# Side-chain replacements in a minibinder for a Folsomia candida PHR domain

The site on this PHR domain-containing protein from Folsomia candida mixes positively charged arginines with exposed aromatic and aliphatic side chains and glycine-containing loops. A binder has to accommodate those charges, cover the nonpolar patches and fit against bare backbone, all at once.

Target sequence: MNNGILKLKDKERTFSRGTVKKDAFRGFGGVTHRIRMKVNRRIGLTRLGFLGPHEANGYYEVTIVIETVPDWRIVLDHKKIGVYAKKGEMFYIEFDGVFTLEANKYYSIGFMLNGPKTGVLELKNWRSVIQVEDNSTVFYFLLGSRQLAELKYVLLDK

Starting minibinder, 73 residues: LPKHYFDILDKKNQEVIREAIRKELGITDELEIDAAYEEFIPWLLQDMSEEEVRKLSSDELIEYFKEYIKDQR

Co-folded model of the target and the binder:
Amino acid sequence: MNNGILKLKDKERTFSRGTVKKDAFRGFGGVTHRIRMKVNRRIGLTRLGFLGPHEANGYYEVTIVIETVPDWRIVLDHKKIGVYAKKGEMFYIEFDGVFTLEANKYYSIGFMLNGPKTGVLELKNWRSVIQVEDNSTVFYFLLGSRQLAELKYVLLDK
Amino acid sequence: LPKHYFDILDKKNQEVIREAIRKELGITDELEIDAAYEEFIPWLLQDMSEEEVRKLSSDELIEYFKEYIKDQR
Repeated sequence: MNNGILKLKDKERTFSRGTVKKDAFRGFGGVTHRIRMKVNRRIGLTRLGFLGPHEANGYYEVTIVIETVPDWRIVLDHKKIGVYAKKGEMFYIEFDGVFTLEANKYYSIGFMLNGPKTGVLELKNWRSVIQVEDNSTVFYFLLGSRQLAELKYVLLDK
Repeated sequence: LPKHYFDILDKKNQEVIREAIRKELGITDELEIDAAYEEFIPWLLQDMSEEEVRKLSSDELIEYFKEYIKDQR
């Protein structure tokens, strides 16, 4: 019998923030990059997806911090997670279970990717990105880093 | 504790960059301005130390911000 977490992951959905920009790469280590977002439904984050190394296979030491906005209360802190990634392939940071985001509340997703330079997203809109997903699920992103290419999540509401 | 970069620039230079965000990106919402500002500082720190960033003049900051905007397109 699958446990409740595995059953939720079988219903995992993917939100993509954009496409990979051709022939572009950047380092995302040494400093924390933050993206502020909200979603109009209660969801459980299962994985964060990042663009991988540009030139060759690489190893990353990843730090993730999720904070509430605007009080900056830390609600998740994963430090120095080691990840090996193949050239040109995305890599994912998996949560132990799901991380609940409440509907219509702003969170900051912070990341530091210590390792080789990665690909970058091509972002078409310089203003807040509003994308519609899964019939009526809407993600709102404020301007931010050209990383964190995917959010994988499950729906939690009734 | 995760590092925040809001105070790396003095208040005068913070406002210089915030006004550049309003002008160059056409953004008036303060939450969106904060987000753009918070991304610009780490972008600078990719190539400069914190001390070097603190020493930038307002004119130099505006020129780096214009370069940042070109880089984002």

All structures and binding outcomes here were computed, and none was measured. Each variant was built on the incumbent, the best design up to that point, and compared with it. Replaced residues always belong to the binder, and the residues they touch to the target.

## Variant 1

Leucine took the place of Glu39 in helix 2, which lay against target Gly144 and Ser145, and arginine that of Gln46, which skimmed the Gly27 to His33 stretch. The predicted effect on binding was a reduction. No reliable pose emerged, leaving the cause unclear.

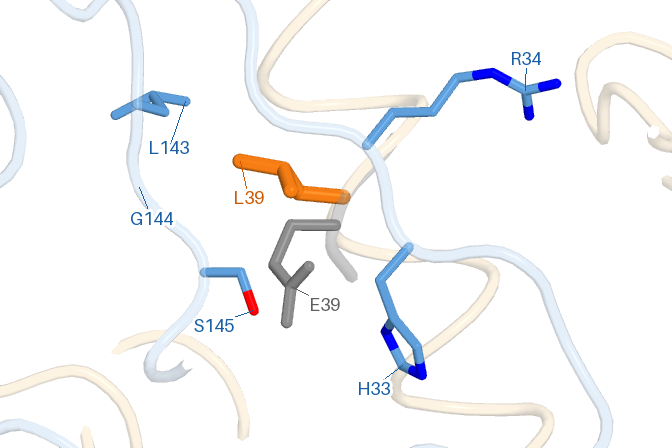
Leucine in place of Glu39, with the old side chain gray, the new one orange, and target His33, Arg34 and Leu143 to Ser145 blue. Here and below, any dashes link polar atoms that lie close in one sampled model; the text goes by what most predictions agree on, which may be fewer bonds.

## Variant 2

Phenylalanine replaced His4, tyrosine Phe6, and leucine Ile69. His4 had hydrogen-bonded to target Arg34 and Glu67, both His4 and Phe6 had rested on Trp72, and Ile69 had grazed Trp126. All told, the variant was predicted to bind more weakly. Its placement was uncertain, but phenylalanine cannot make histidine's side-chain hydrogen bonds, which may have contributed.

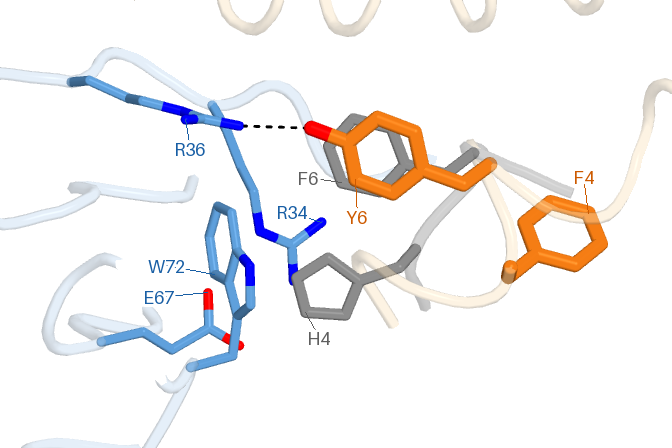
Phenylalanine in place of His4 and tyrosine in place of Phe6, with target Arg34, Arg36, Glu67 and Trp72.

## Variant 3

Lysine replaced Glu38, which formed salt bridges with target Arg34 and Arg36, and methionine replaced Arg73, whose backbone bonded to Lys21. Predicted affinity came out far behind the incumbent's. The complex could not be modelled with confidence, although a positive charge facing two arginines was a plausible cause.

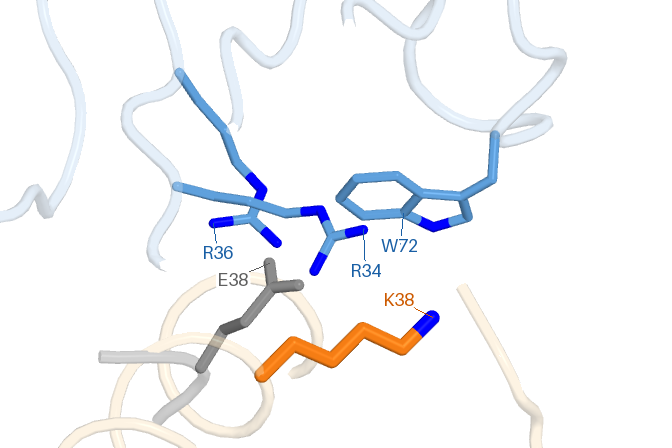
Lysine in place of Glu38, with target Arg34, Arg36 and Trp72.

## Variant 4

Serine stood in place of Pro2, which lay on target Val65 and Ile74, and glycine in place of Glu39, beside Gly144 and Ser145. The pair greatly boosted predicted binding, and this variant became the incumbent. Ser2 hydrogen-bonded to Glu67, while Gly39 only brushed Gly144. The new bond may have helped, as may clearing a side chain from the target's backbone.

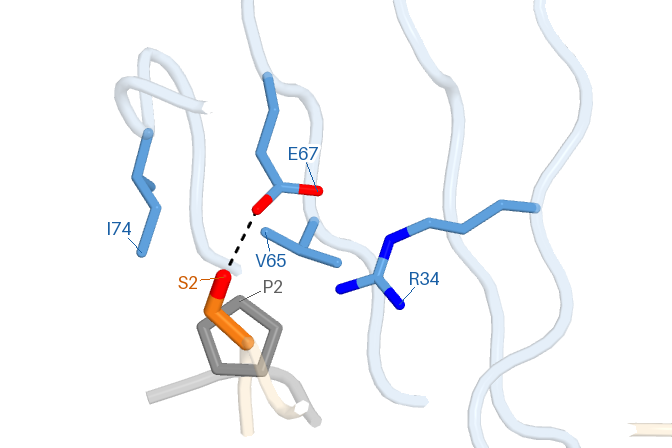
Serine in place of Pro2, with target Arg34, Val65, Glu67 and Ile74.

## Variant 5

Histidine replaced Gly39, just within reach of target Gly144, and glutamine replaced Arg73, which touched Lys21 and Trp126. The computed effect was a loss of binding strength. His39 met Leu143 to Ser145, but Gln73 left Trp126, and binder Pro42 and Gln46 lost their contacts with His33 and Gly29. Bulk at position 39 may have unseated helix 2.

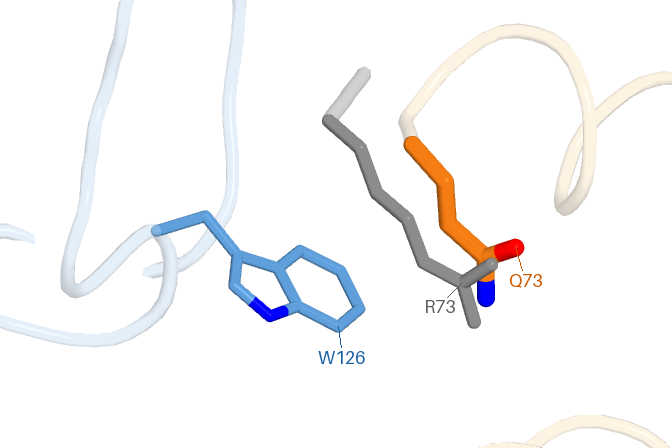
Glutamine in place of Arg73, with target Trp126.

## Variant 6

Asparagine replaced Leu1, which rested on target Asp77 and Lys79, and phenylalanine replaced His4, the hydrogen-bond partner of Glu67. Overall, the variant was expected to bind far more weakly. Phe4 retained histidine's contacts with Arg34 and Trp72 but not the hydrogen bond, and Asn1 scarcely reached Lys79. A ring alone seemed insufficient at position 4, though the loss of leucine may also have mattered.

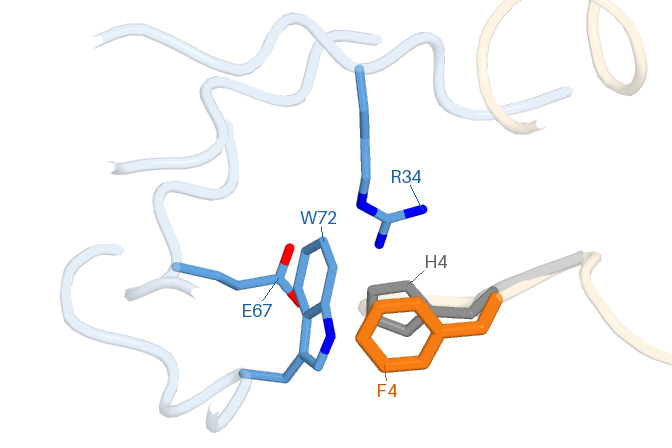
Phenylalanine in place of His4, with target Arg34, Glu67 and Trp72.

## Variant 7

Histidine replaced Phe6, on target Trp72; lysine replaced Leu31, against Tyr106 and Leu142; and asparagine replaced Asp34, at the edge of Arg36. Modelled affinity fell well behind, and no dependable pose was found. Putting a cation on a nonpolar patch and removing an anion near Arg36 could both have been costly.

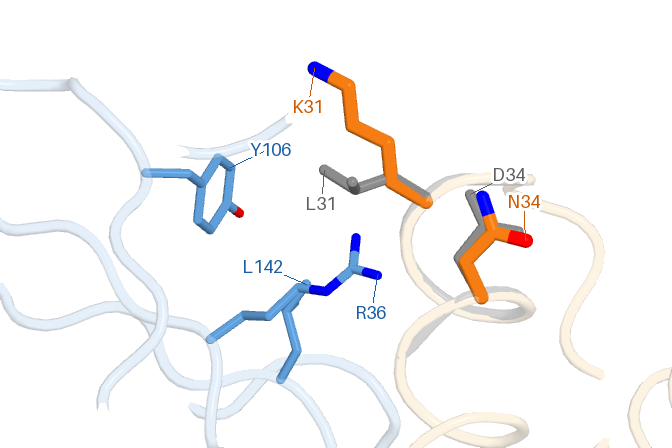
Lysine in place of Leu31 and asparagine in place of Asp34, laid onto the earlier pose, with target Arg36, Tyr106 and Leu142.

## Variant 8

Lysine took the place of Ile27, a loop residue touching target Ser128, and methionine that of Leu31, on Tyr106 and Leu142. Together they strengthened predicted binding and were carried forward. Lys27 had no lasting partner, whereas Met31 reached Arg36, Val69 and Tyr106, suggesting that a longer, flexible nonpolar chain suited this patch. Binder Ser2 lost its bond to Glu67, so that bond was evidently dispensable.

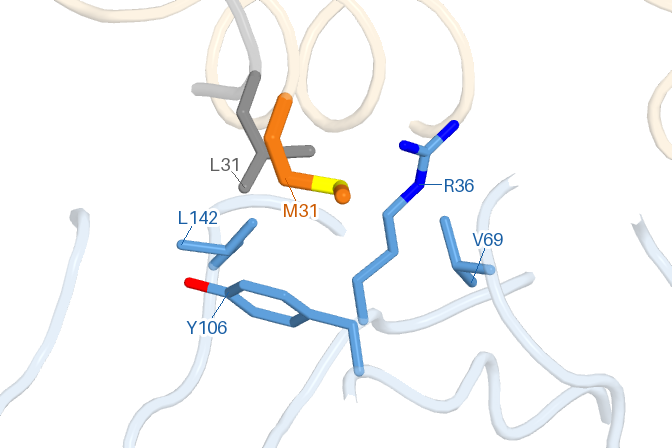
Methionine in place of Leu31, with target Arg36, Val69, Tyr106 and Leu142.

## Variant 9

Serine replaced Asp10, which had no stable target contact; tyrosine replaced Gly39, near Gly144; and glutamate replaced Gln72, against Leu143 and Arg146. The predicted effect was a large reduction in binding. Glu72 formed salt bridges with Arg26 and Arg146, and Tyr39 covered Leu143 to Ser145. However, binder Tyr5, Pro42 and Trp43 lost contacts with Thr32, His33 and Arg26, respectively, so local gains apparently came at the expense of the wider fit.

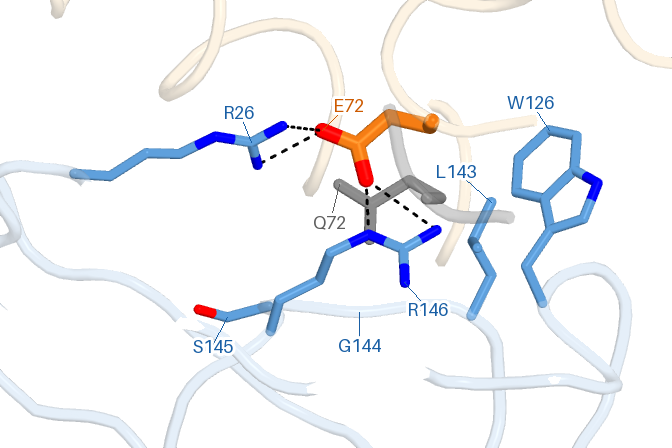
Glutamate in place of Gln72, with target Arg26, Trp126 and Leu143 to Arg146.

## Variant 10

Leucine replaced Ser2, glutamate Asp34, and tyrosine Gly39; the old residues had only grazed target Arg34, Arg36 and Gly144, respectively. On balance, the variant bound more weakly in the prediction. Leu2 settled into a broad patch including Val65, Phe111 and Met112, and Glu34 remained marginal. With Tyr39 against Gly144 and Ser145, binder Pro42, Trp43 and Gln46 again shed contacts, which may have outweighed the added burial.

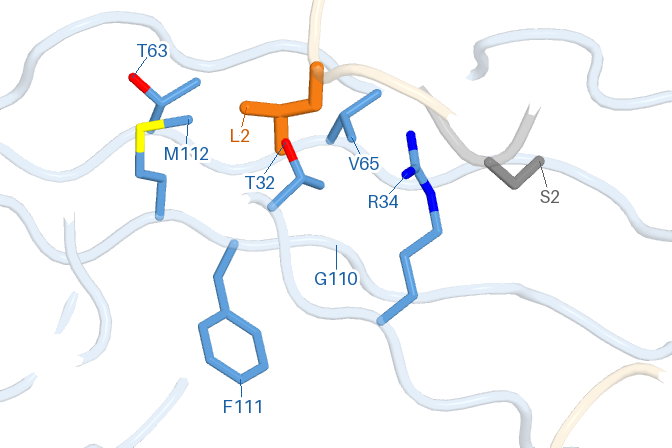
Leucine in place of Ser2, with the old binder laid onto the new pose and target residues including Arg34, Val65, Phe111 and Met112.

## Variant 11

Valine replaced Leu1 and methionine Ala36, both in only light contact with the target, and lysine replaced Glu38, the partner of Arg34 and Arg36. Computed affinity came out behind. Val1 made no consistent contact and Met36 reached Trp126 and Leu143, but Lys38 sat close to the like-charged Arg36. A new salt bridge from binder Asp34 to that arginine apparently did not compensate.

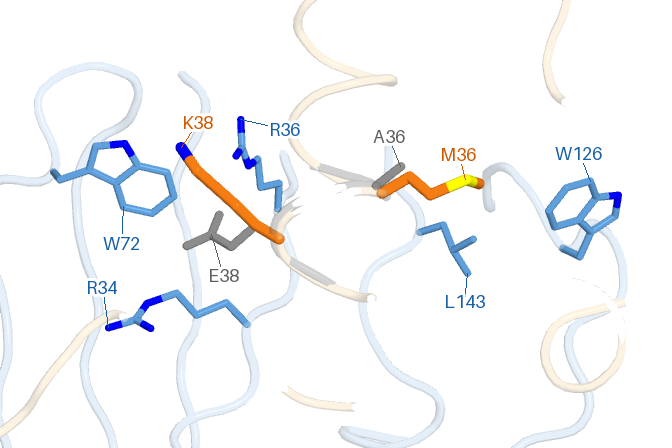
Lysine in place of Glu38 and methionine in place of Ala36, with target Arg34, Arg36, Trp72, Trp126 and Leu143.

## Variant 12

Phenylalanine replaced both Trp43, which lay on target Arg26, and Tyr68, which hydrogen-bonded to the Gly144 backbone; glutamine replaced Arg73, on Trp126. These changes reduced predicted binding. Gln73 stayed on Trp126, but Phe43 hardly reached Arg26, and Phe68, lacking a hydroxyl, rested on Leu143. Binder Gln46 also let go of Gly27 and Phe28, suggesting that the original aromatics had helped seat this region.

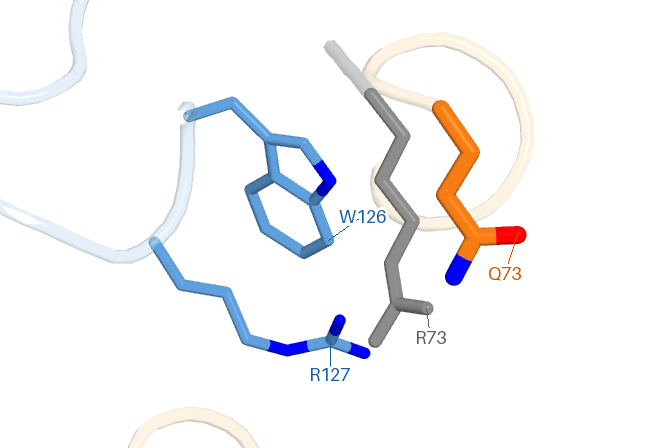
Glutamine in place of Arg73, with target Trp126 and Arg127.

## Variant 13

Phenylalanine replaced Glu24, which brushed target Trp126; tyrosine replaced Ile69, which lay against it; and glutamine replaced Asp71, salt-bridged to Arg146. The modelled effect was a sharp drop in binding. Neither new ring engaged the target, and Gln71 offered Arg146 only a neutral hydrogen bond. The lost charge pair and the lost cover on Trp126 were both plausible causes.

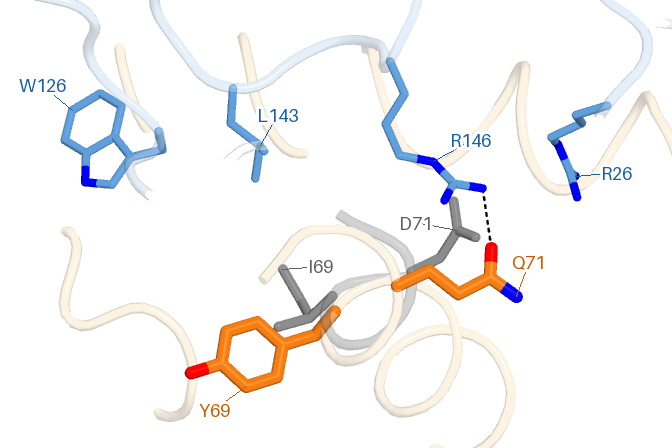
Glutamine in place of Asp71 and tyrosine in place of Ile69, with target Arg26, Trp126, Leu143 and Arg146.

## Variant 14

Glutamate replaced Asp34, near target Arg36; arginine replaced Glu38, paired with Arg34 and Arg36; and leucine replaced Gln72, on Leu143 and Arg146. Taken as a whole, the variant was predicted to bind much more weakly. Its pose was unresolved, but the result matched the earlier setbacks with a cation at position 38.

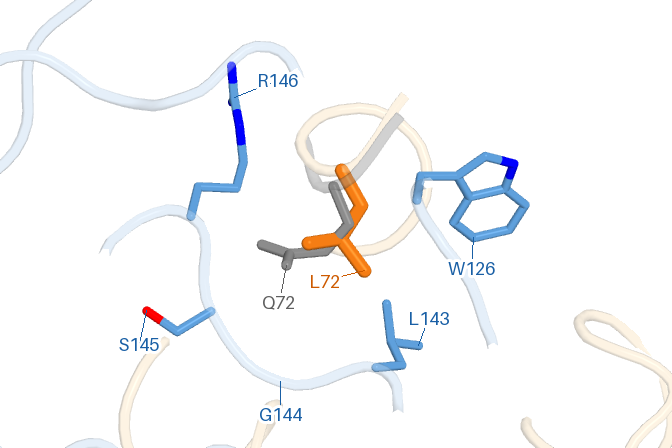
Leucine in place of Gln72, laid onto the earlier pose, with target Trp126 and Leu143 to Arg146.

## Variant 15

Aspartate stood in place of Glu19, which had no regular target partner, and tyrosine in place of Gly39, beside Gly144. Predicted affinity came out far behind. Asp19 remained out of contact, making Tyr39 the likelier cause. It lay on Gly144 and Ser145 while binder Glu38, Pro42 and Trp43 lost contacts with Arg34, His33 and Arg26, respectively, as though the ring had propped helix 2 away.

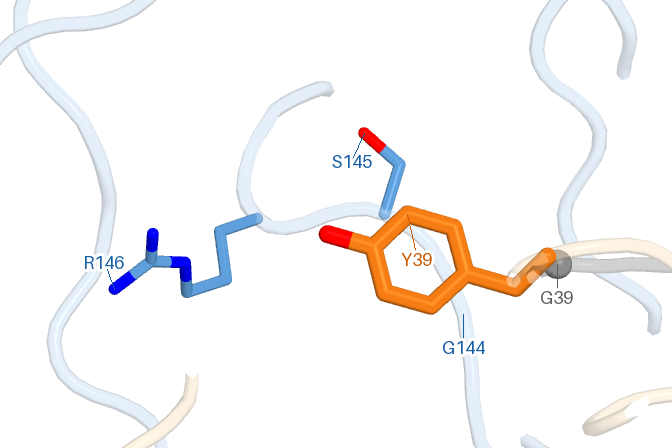
Tyrosine in place of Gly39, with target Gly144, Ser145 and Arg146.

## Variant 16

Asparagine replaced Tyr5, isoleucine Tyr68, and glutamate Asp71. The tyrosines had bonded to the target backbone at Thr32 and Gly144, respectively, and Asp71 had paired with Arg146. The combination greatly reduced predicted binding. The binder shifted, with Asn5 disengaged, Ile68 on Trp126 and Glu71 just reaching Lys21. Losing several polar anchors at once probably explained the movement.

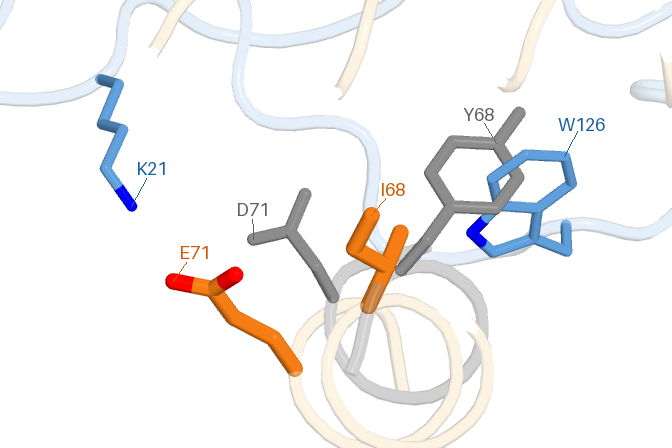
Glutamate in place of Asp71 and isoleucine in place of Tyr68, with the old binder laid onto the new pose and target Lys21 and Trp126.

## Variant 17

Aspartate replaced Leu25, against target Arg127; glutamine replaced Glu32, on Leu142; and tryptophan replaced Arg73, on Trp126. The expected effect on binding was a reduction. Asp25 formed a salt bridge with Arg127, Trp73 stayed on Trp126 and bonded to Lys21 through its backbone, and Gln32 loosened from Leu142. These mostly favorable contacts did not explain the decline.

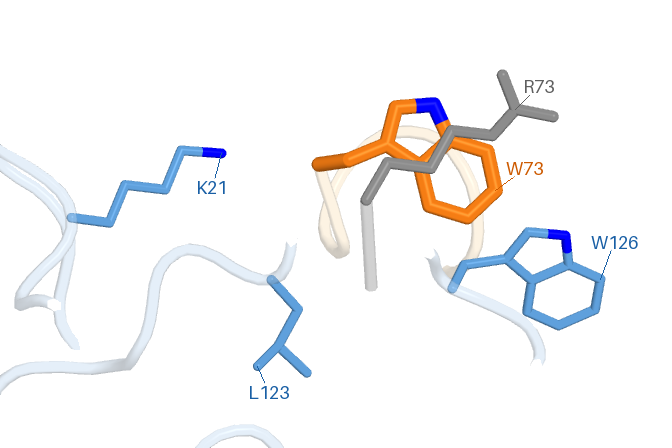
Tryptophan in place of Arg73, with target Lys21, Leu123 and Trp126.

## Variant 18

Leucine replaced Met48, which made no persistent target contact, and glutamate replaced Gln72, on Leu143 and Arg146. All told, predicted binding was weaker. Leu48 stayed off the target, and Glu72 merely grazed Lys21 without its earlier salt bridges, while binder Ile69 left Trp126. Nearby arginines therefore seemed no guarantee that an added acid would find a partner.

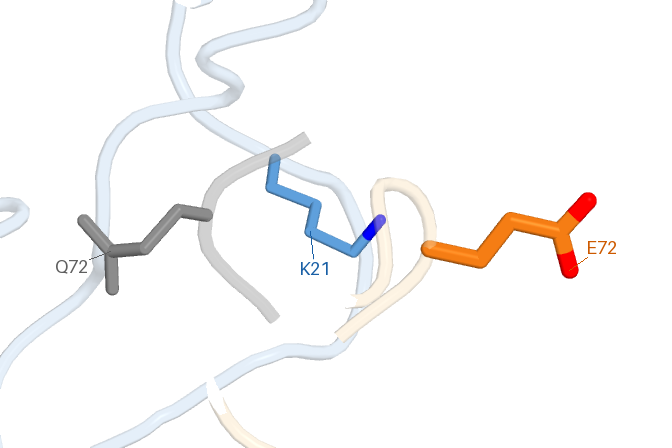
Glutamate in place of Gln72, with the old binder laid onto the new pose and target Lys21.

## Variant 19

Alanine replaced Phe6 and glutamate Asp34, both at the fringe of target Arg36, and tyrosine replaced Arg18, which lacked a stable contact. Predicted affinity came out ahead, and all three were kept. Ala6 and Tyr18 did not engage the target, but Glu34 formed a salt bridge with Arg36. Binder Glu38 gave up Arg34, which gained a hydrogen bond from binder Tyr5. Glutamate's longer reach may have helped, although it had not secured this bridge in variant 10, so the accompanying replacements may have mattered too.

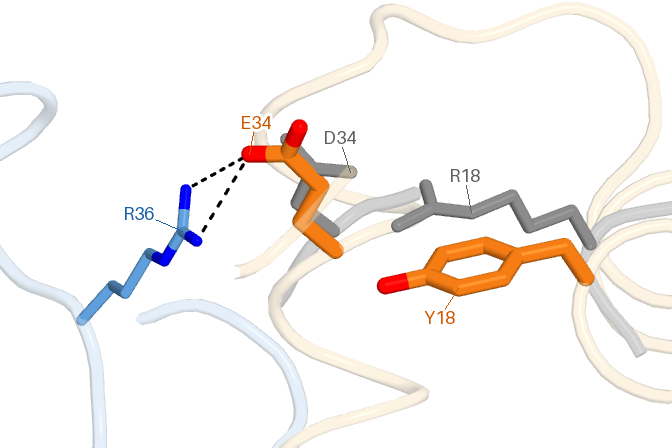
Glutamate in place of Asp34 and tyrosine in place of Arg18, with target Arg36.

## The best design and what the target favors

Variant 19 was the best overall, with a confidently modelled interface and predicted binding far stronger than at the start. It carried Ser2, Ala6, Tyr18, Lys27, Met31, Glu34 and Gly39.

Final sequence: LSKHYADILDKKNQEVIYEAIRKELGKTDEMEIEAAYEGFIPWLLQDMSEEEVRKLSSDELIEYFKEYIKDQR

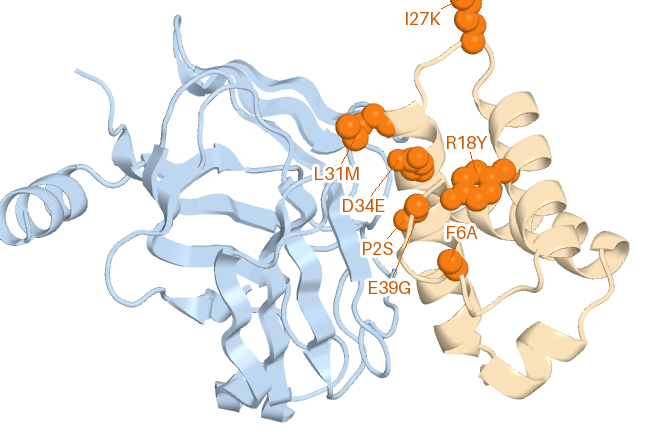
The final complex, with the target pale blue, the binder pale orange and side chains that differ from the start as orange spheres.

Because no replacement was tested alone, preferences at individual positions remained inferences. Along binder helix 2, the predictions favored acids at 34 and 38 facing target Arg36, methionine at 31 over Val69, Tyr106 and Leu142, and glycine at 39. This arrangement left binder Pro42, Trp43 and Gln46 seated on the target between Arg26 and His33.

Near the binder's N-terminus, they favored rings able to hydrogen-bond: His4 toward target Arg34 and Glu67, and Tyr5 toward Thr32 and Arg34. Elsewhere they favored keeping binder Leu25, Ile69 and Arg73 around target Trp126, with Asp71 and Gln72 beside the Leu143 to Arg146 loop.

The predictions disfavored cations at binder positions 31 and 38, bulk at 39, and loss of the hydrogen-bonding groups at 4, 5 and 68. New salt bridges or nonpolar contacts did not rescue variants that loosened the rest of the interface.